The target, a RelE/ParE family toxin from a type II toxin-antitoxin system, had this sequence: MFLVKINEPAEKWLRKYNREIQRRFATKIRKLKENPDLHGKPLRGNLHGYWELYFENKFRIIYTIDYKEQTVTIEAIKHKDGF

The starting binder, a nanobody (VHH), had this sequence: EVQLLESGGGEVQPGGSLRLSCAASGFTISDYIASWYRQAPGKQREWVSVIKEDGSTYYAESVKGRFTISRDNAKNTLYLQMSSLRAEDTAVYYCVRKNPAPPGDSSEPPSYWGQGTLVTVKP

The two are predicted to dock like this:
Amino acid sequence: MFLVKINEPAEKWLRKYNREIQRRFATKIRKLKENPDLHGKPLRGNLHGYWELYFENKFRIIYTIDYKEQTVTIEAIKHKDGF
Amino acid sequence: EVQLLESGGGEVQPGGSLRLSCAASGFTISDYIASWYRQAPGKQREWVSVIKEDGSTYYAESVKGRFTISRDNAKNTLYLQMSSLRAEDTAVYYCVRKNPAPPGDSSEPPSYWGQGTLVTVKP
């Protein structure tokens, strides 16, 4: 299983939202523990090296995978229109 | 059309070896992150191994030292060499190609999958 970490930008984003959204987020990222690259897609262009996972239709979870250390790091959460 | 076709599964005794193949068509295998996944009866799919575009390889701890992922670019084929097989390795094995995209693009699925090939390690 992969360890999942949440970096400060994503943590700050989550604090703006209610407990229900935070719980749905926790459920979503739990899937990355077993399947870090199954449901997300690698990004190209200026975000090369990052991965993107859908959240609640309008949001995107931006994360990295360290396969060597088996760690997923949630780097940011962005609105789909912010790209 | 992107296609992935796994083969090489079968029955094997504990301690045995098998080589799985994944023939790719419609794309060049070395241009993409490619992974092996497996699913045992009654369990969720489990990551097994990955080979990245630059050729670097990584493994789940449960298979490290026993399985080797590789590719043959001339044959456009991904391989999983399995050795020292155990009963817990019994599963359907899937070849998976990741689909890179621009940020926010949702026009294609995250991955393409093969049909799977069954590996049975007898108790």
């Amino acid at each position: 299983m992969f360890l999942v970490k949440i970096n400060e930008p994503a943590e700050k984003w989550l604090r703006k939202y209610n407990r229900e959204i935070q719980r749905r987020f926790a459920t979503k990222i739990r899937k990355l523990k077993e399947n870090p690259d199954l449901h997300g897609k690698p990004l190209r262009g200026n975000l090369h090296g990052y991965w993107e996972l859908y959240f609640e239709n309008k949001f995107r979870i931006i994360y990295t995978i360290d396969y060597k250390e088996q760690t997923v790091t949630i780097e940011a959460i962005k609105h789909k229109d912010g790209f | 059309e992107v296609q992935l076709l796994e083969s090489g599964g079968g029955e094997v005794q504990p301690g045995g070896s098998l080589r799985l193949s994944c023939a790719a068509s419609g794309f060049t295998i070395s241009d993409y992150i490619a992974s092996w996944y497996r699913q045992a009866p009654g369990k969720q799919r489990e990551w097994v191994s990955v080979i990245k575009e630059d050729g670097s390889t990584y493994y789940a701890e449960s298979v490290k030292g026993r399985f080797t992922i590789s590719r043959d670019n001339a044959k456009n084929t991904l391989y999983l060499q399995m050795s020292s097989l155990r009963a817990e390795d019994t599963a359907v094995y899937y070849c998976v190609r990741k689909n890179p995209a621009p940020p926010g693009d949702s026009s294609e699925p995250p991955s393409y999958w093969g049909q799977g090939t069954l590996v049975t390690v007898k108790p």

The site lay mainly along a target loop running from N35 to R44, with F2, W51, E52, Y67, K68 and Q70 nearby. The nanobody met it with both its framework and its complementarity-determining regions (CDRs). Residues are numbered sequentially along each chain, not by an antibody scheme. All structures and binding effects described here were computed, and none was measured. Each step was compared with the parent sequence, meaning the best design up to that point.

Step 1 changed A to Y at position 101, in CDR3. The alanine rested against target K41, and its backbone hydrogen-bonded to the backbones of target P42 and R44. After this substitution, the binder was predicted to hold the target far more loosely than the parent sequence did. No reliable binding arrangement emerged. A large ring was probably hard to accommodate where the two backbones ran so close.

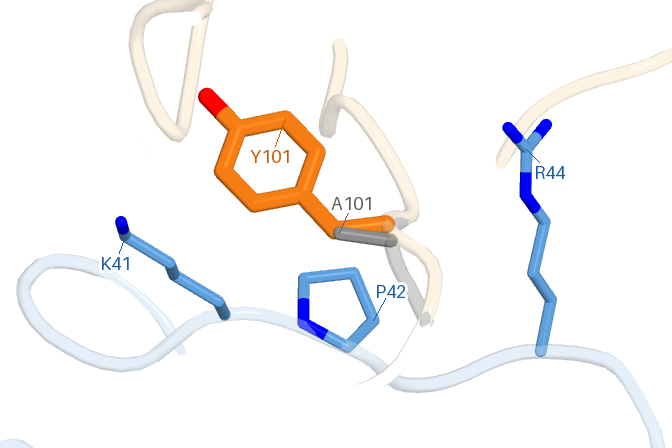
A to Y at position 101 beside target K41, P42 and R44, with the old side chain gray, the new one orange and target residues blue. Only one of the repeated predictions is pictured each time, with dashes for its possible hydrogen bonds; some don't hold up in repeat predictions, and the text doesn't count them.

Step 2 changed G to N at position 104, whose backbone hydrogen-bonded to target E52. Predicted affinity decreased relative to the parent sequence. The variant could not be placed on the target with confidence. In this version of CDR3, the loop may have needed a backbone shape that glycine adopts easily.

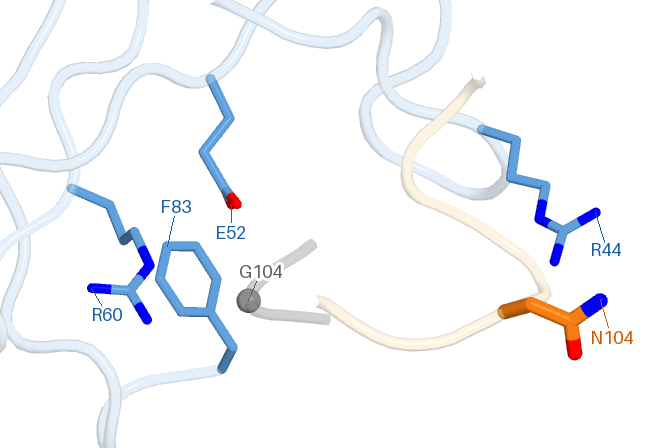
G to N at position 104, with the variant laid onto the earlier pose near target R44, E52, R60 and F83.

Step 3 changed P to H at position 103, where the proline lay against target L43, L47 and F83. The variant showed a computed loss in affinity. Histidine found no lasting partner, and binder A101, P102 and G104 lost contacts with target R44 or E52. Binder P100 and E108 gained contacts with target R44 and K41, respectively, but these apparently did not make up for the rearrangement.

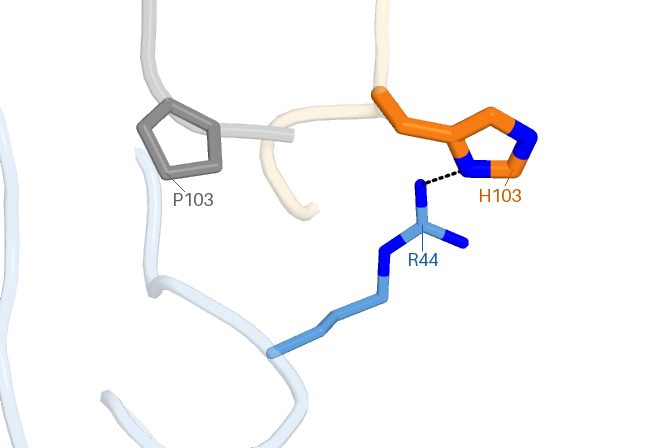
P to H at position 103, with the old binder laid onto the new pose near target R44.

Step 4 combined A to Y at position 101 with G to N at position 104, replacing residues that touched target K41, P42, R44 and E52. With both substitutions, the complex was expected to be far less stable. Its geometry was uncertain, and nothing suggested that either change compensated for the other. The starting design remained the parent sequence.

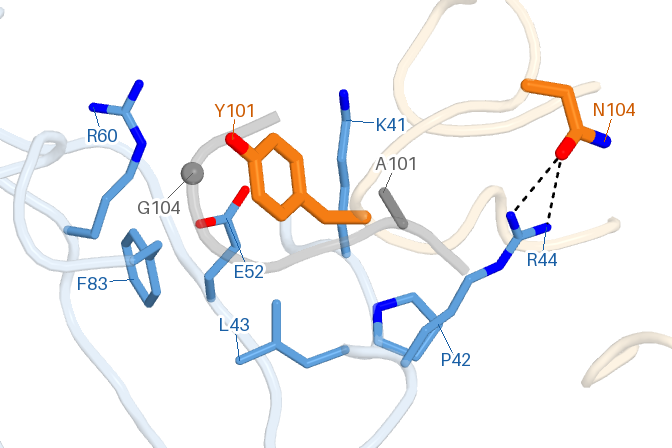
A to Y at position 101 and G to N at position 104, near target K41, P42, R44 and E52.

Step 5 changed K to H at position 98 and S to V at position 111. The lysine hydrogen-bonded to the target backbone at D37, L38 and G40 and pressed against D37, P42 and W51. The serine hydrogen-bonded to the backbone of target L38. After these substitutions, the modelled binder held on more tightly, and both were carried forward.

Histidine retained the packing and the bond to target D37, while valine rested on target L38. Binder E108 gained a backbone bond to target K41, although binder S35, Y37 and A101 lost contacts. A ring beside target W51 or a nonpolar group beside L38 could each have helped, but their effects were not separated.

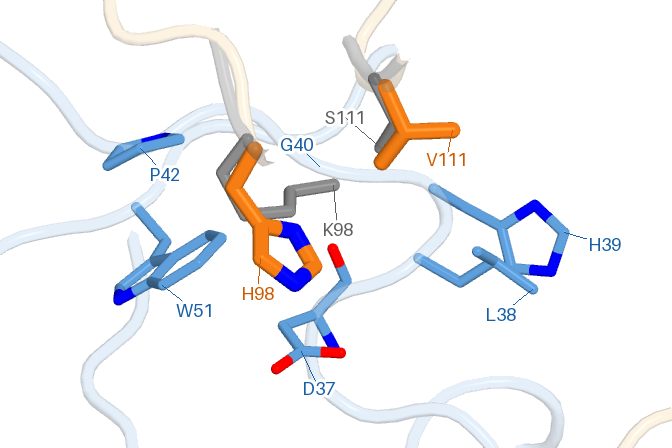
K to H at position 98 and S to V at position 111, near target D37, L38, H39, G40, P42 and W51.

Step 6 applied G to N at position 104 to the new parent sequence, in which the glycine backbone still bonded to target E52. Predicted affinity increased, and the substitution was kept. Asparagine made no consistent target contact. Binder A101 regained its packing against target K41, while binder S106 let go of target Y54. These contacts did not clearly explain the gain, but the contrast with step 2 showed that the effect depended on the changes at positions 98 and 111.

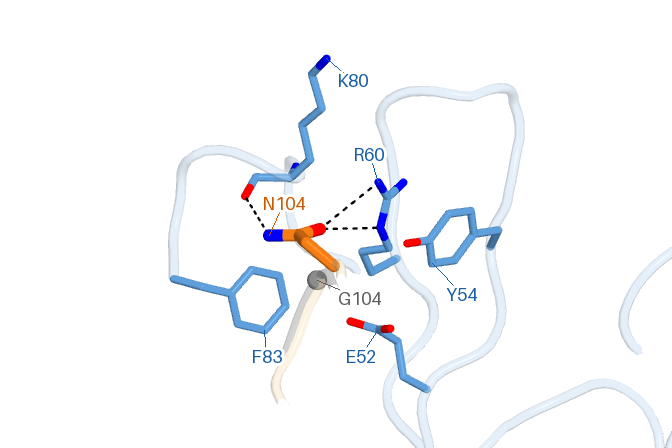
G to N at position 104, near target E52, Y54, R60, K80 and F83.

Step 7 changed P to G at position 103, where the proline by now had no persistent contact with the target. This variant gave a computed gain in affinity and became the parent sequence. Glycine also lacked a regular partner, so the contacts offered no explanation. Removing the rigid proline may have let the rest of CDR3 settle with less strain.

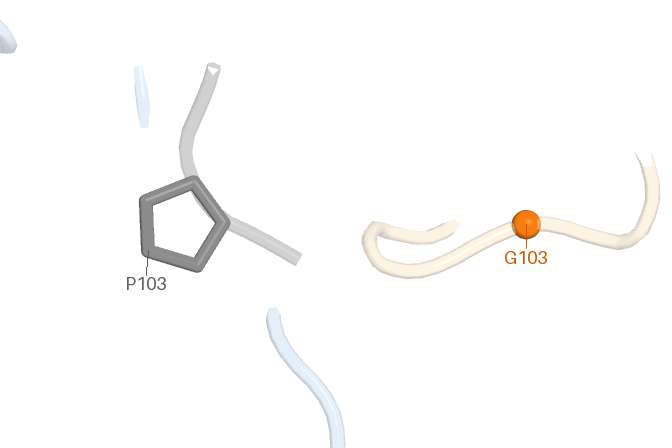
P to G at position 103, with the old binder laid onto the new pose.

Step 8 changed H to K at position 98 and A to S at position 101. The histidine touched target D37, P42 and W51, and the alanine touched target K41, P42 and R44. With this pair, the complex was expected to be much less stable. Lysine formed a salt bridge with target D37 and serine hydrogen-bonded to target E52, but the backbone bond from position 101 to target R44 disappeared. The new polar contacts may not have repaid that loss and the cost of shedding water, though neither substitution could be blamed alone.

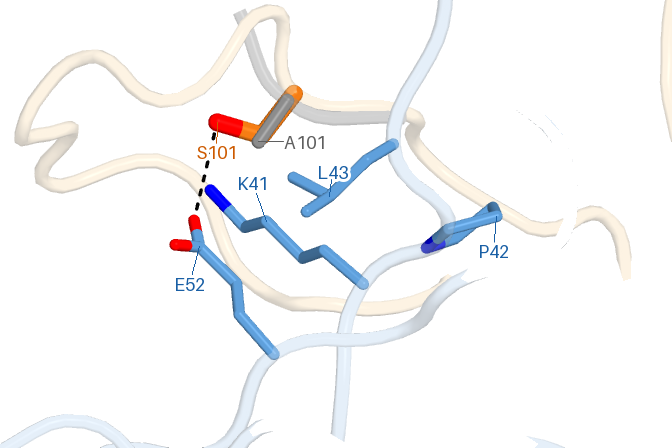
A to S at position 101, near target K41, P42, L43 and E52.

Step 9 returned to A to Y at position 101, with the alanine still against target K41 and paired with the backbones of P42 and R44. Afterward, the binder was predicted to hold on more loosely than the parent sequence. Tyrosine preserved those contacts and also reached target L43 and E52. As in step 1, its bulk may have carried a cost that extra contact could not offset.

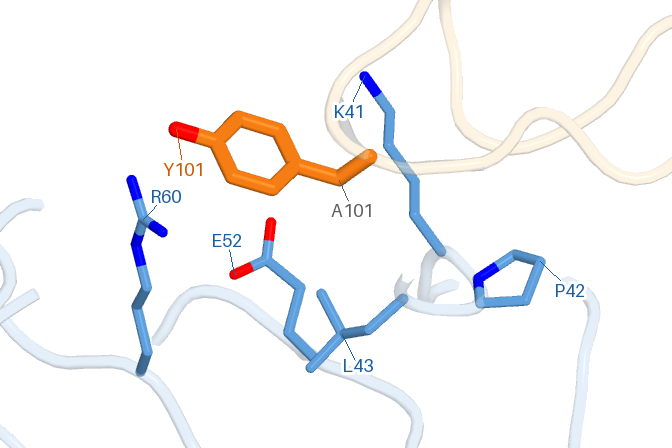
A to Y at position 101, near target K41, P42, L43, E52 and R60.

Step 10 changed N to W at position 99, a CDR3 residue that only grazed target K41 and P42. Computed affinity fell sharply relative to the parent sequence. No dependable model of the complex resulted. Asparagine may have supported the shape of the loop in a way that tryptophan could not.

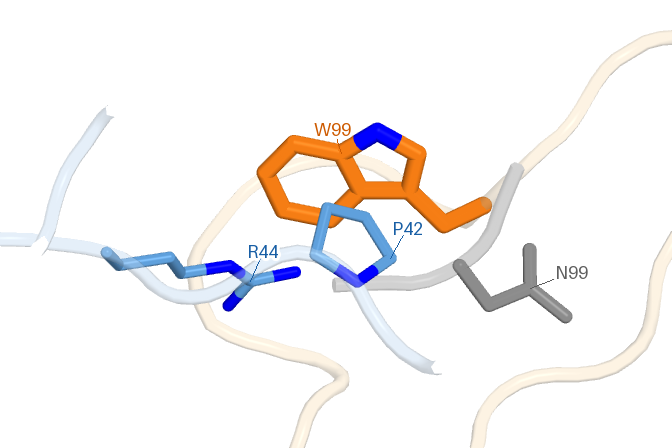
N to W at position 99, near target P42 and R44.

Step 11 changed V to Y at position 50, in CDR2, where the valine sat against target Y67. The variant showed a large predicted loss in affinity, and its placement was unresolved. Binder W47, K52 and Y58 already surrounded that target tyrosine, probably leaving little room for another ring.

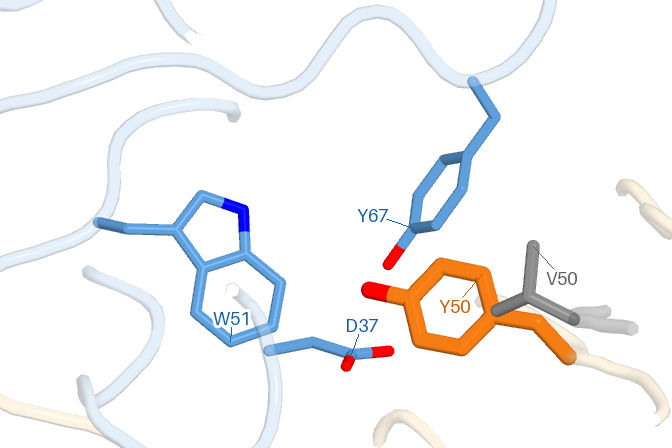
V to Y at position 50, near target D37, W51 and Y67.

Step 12 changed N to D at position 99, again replacing the asparagine that brushed target K41 and P42. With aspartate, the complex was expected to be far less stable, and no trustworthy pose was found. Since the two residues are nearly the same size, the added charge or the loss of the amide's hydrogen-bond donor was a likelier cause than crowding.

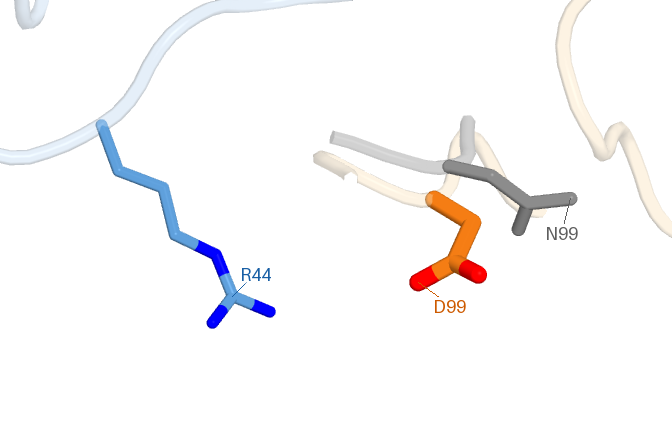
N to D at position 99, near target R44.

Step 13 changed A to T at position 101 and P to I at position 110. The alanine lay along target K41, P42 and R44, and the proline rested on target H39. After these substitutions, the modelled binder held on much more loosely. Isoleucine spread over target H39, G40 and K41, but threonine only skimmed K41 and P42 and lost the backbone pairing. Binder E108 also lost its bond to target K41, while binder D31 and H98 gained bonds. A branched side chain at 101 may have pushed the backbones apart, although the proline's removal could also have contributed.

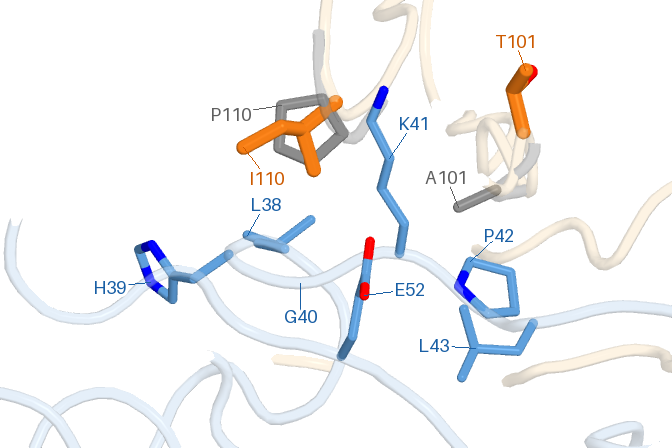
A to T at position 101 and P to I at position 110, near target H39, G40, K41, P42 and E52.

Step 14 changed N to I at position 99, at the fringe of target K41 and P42. Predicted affinity decreased greatly. Isoleucine touched those residues just as lightly, but binder A101 lost its backbone bond to target R44 and binder I33 left target P42, while binder V96 gained contact with target L38. Taken with tryptophan and aspartate, this suggested that the asparagine amide helped hold CDR3 in shape.

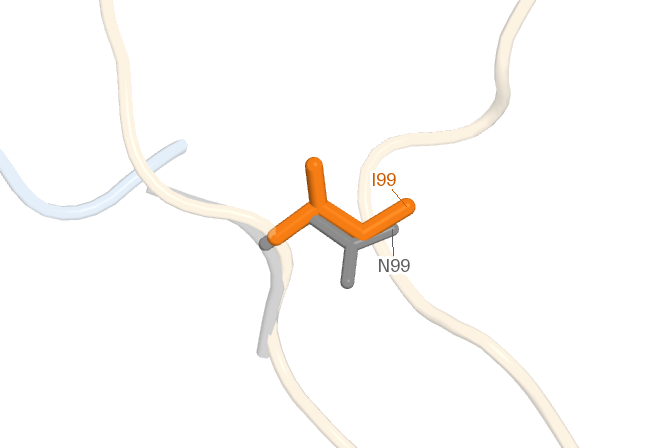
N to I at position 99 of the binder.

Step 15 changed P to G at position 100, where the proline fitted against target P42 and R44. The variant showed a large computed loss in affinity and had no well-defined position on the target. Glycine probably removed both a packing surface and a restraint on the backbone next to binder A101.

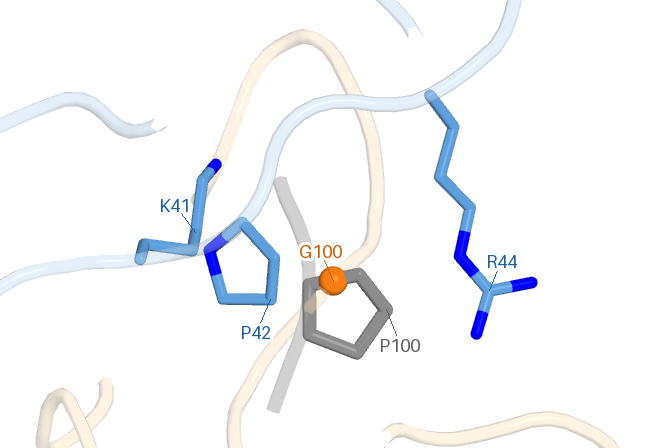
P to G at position 100, near target K41, P42 and R44.

Step 16 changed Y to H at position 59, a CDR2 residue in marginal contact with target Q70. With histidine, the complex was expected to be about as stable as before, and the parent sequence was retained. The contact with Q70 stayed faint, and binder P102 gained packing against target R44. Position 59 seemed to contribute little through its side chain.

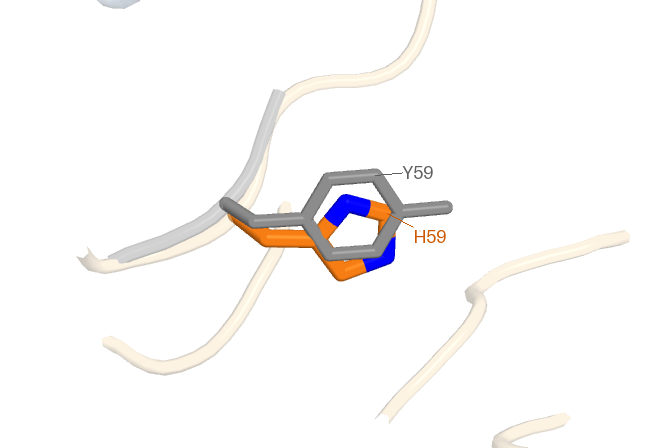
Y to H at position 59 of the binder.

The best design was the one from step 7, carrying H98, G103, N104 and V111. It was predicted to bind far better than the starting design, with a confidently modelled interface. Its sequence was: EVQLLESGGGEVQPGGSLRLSCAASGFTISDYIASWYRQAPGKQREWVSVIKEDGSTYYAESVKGRFTISRDNAKNTLYLQMSSLRAEDTAVYYCVRHNPAPGNDSSEPPVYWGQGTLVTVKP

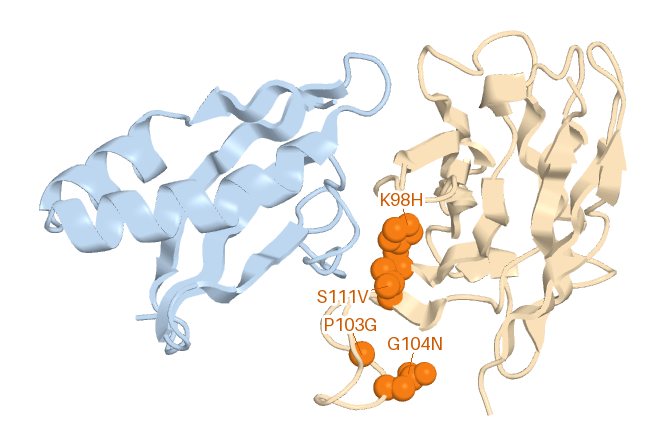
The whole final complex, with the target pale blue, the binder pale orange and side chains that differ from the start as orange spheres.

The predictions favored a binder whose CDR3 backbone paired with target P42 and R44. That meant a small alanine at 101, a rigid proline at 100 and an asparagine at 99, despite its scant target contact. They also favored histidine at 98, against target D37, P42 and W51, together with a nonpolar valine at 111, which joined binder Y37 and W113 around target L38. With that pair present, asparagine at 104 and then glycine at 103 were preferred, though neither gripped the target. Around target Y67, the favored surface was a compact V50 among binder W47, K52 and Y58. The predictions argued against a bulky ring at 50 or 101, against glycine at 100, against bulky, acidic or hydrophobic replacements at 99, and against adding side-chain contacts at the expense of the backbone pairing.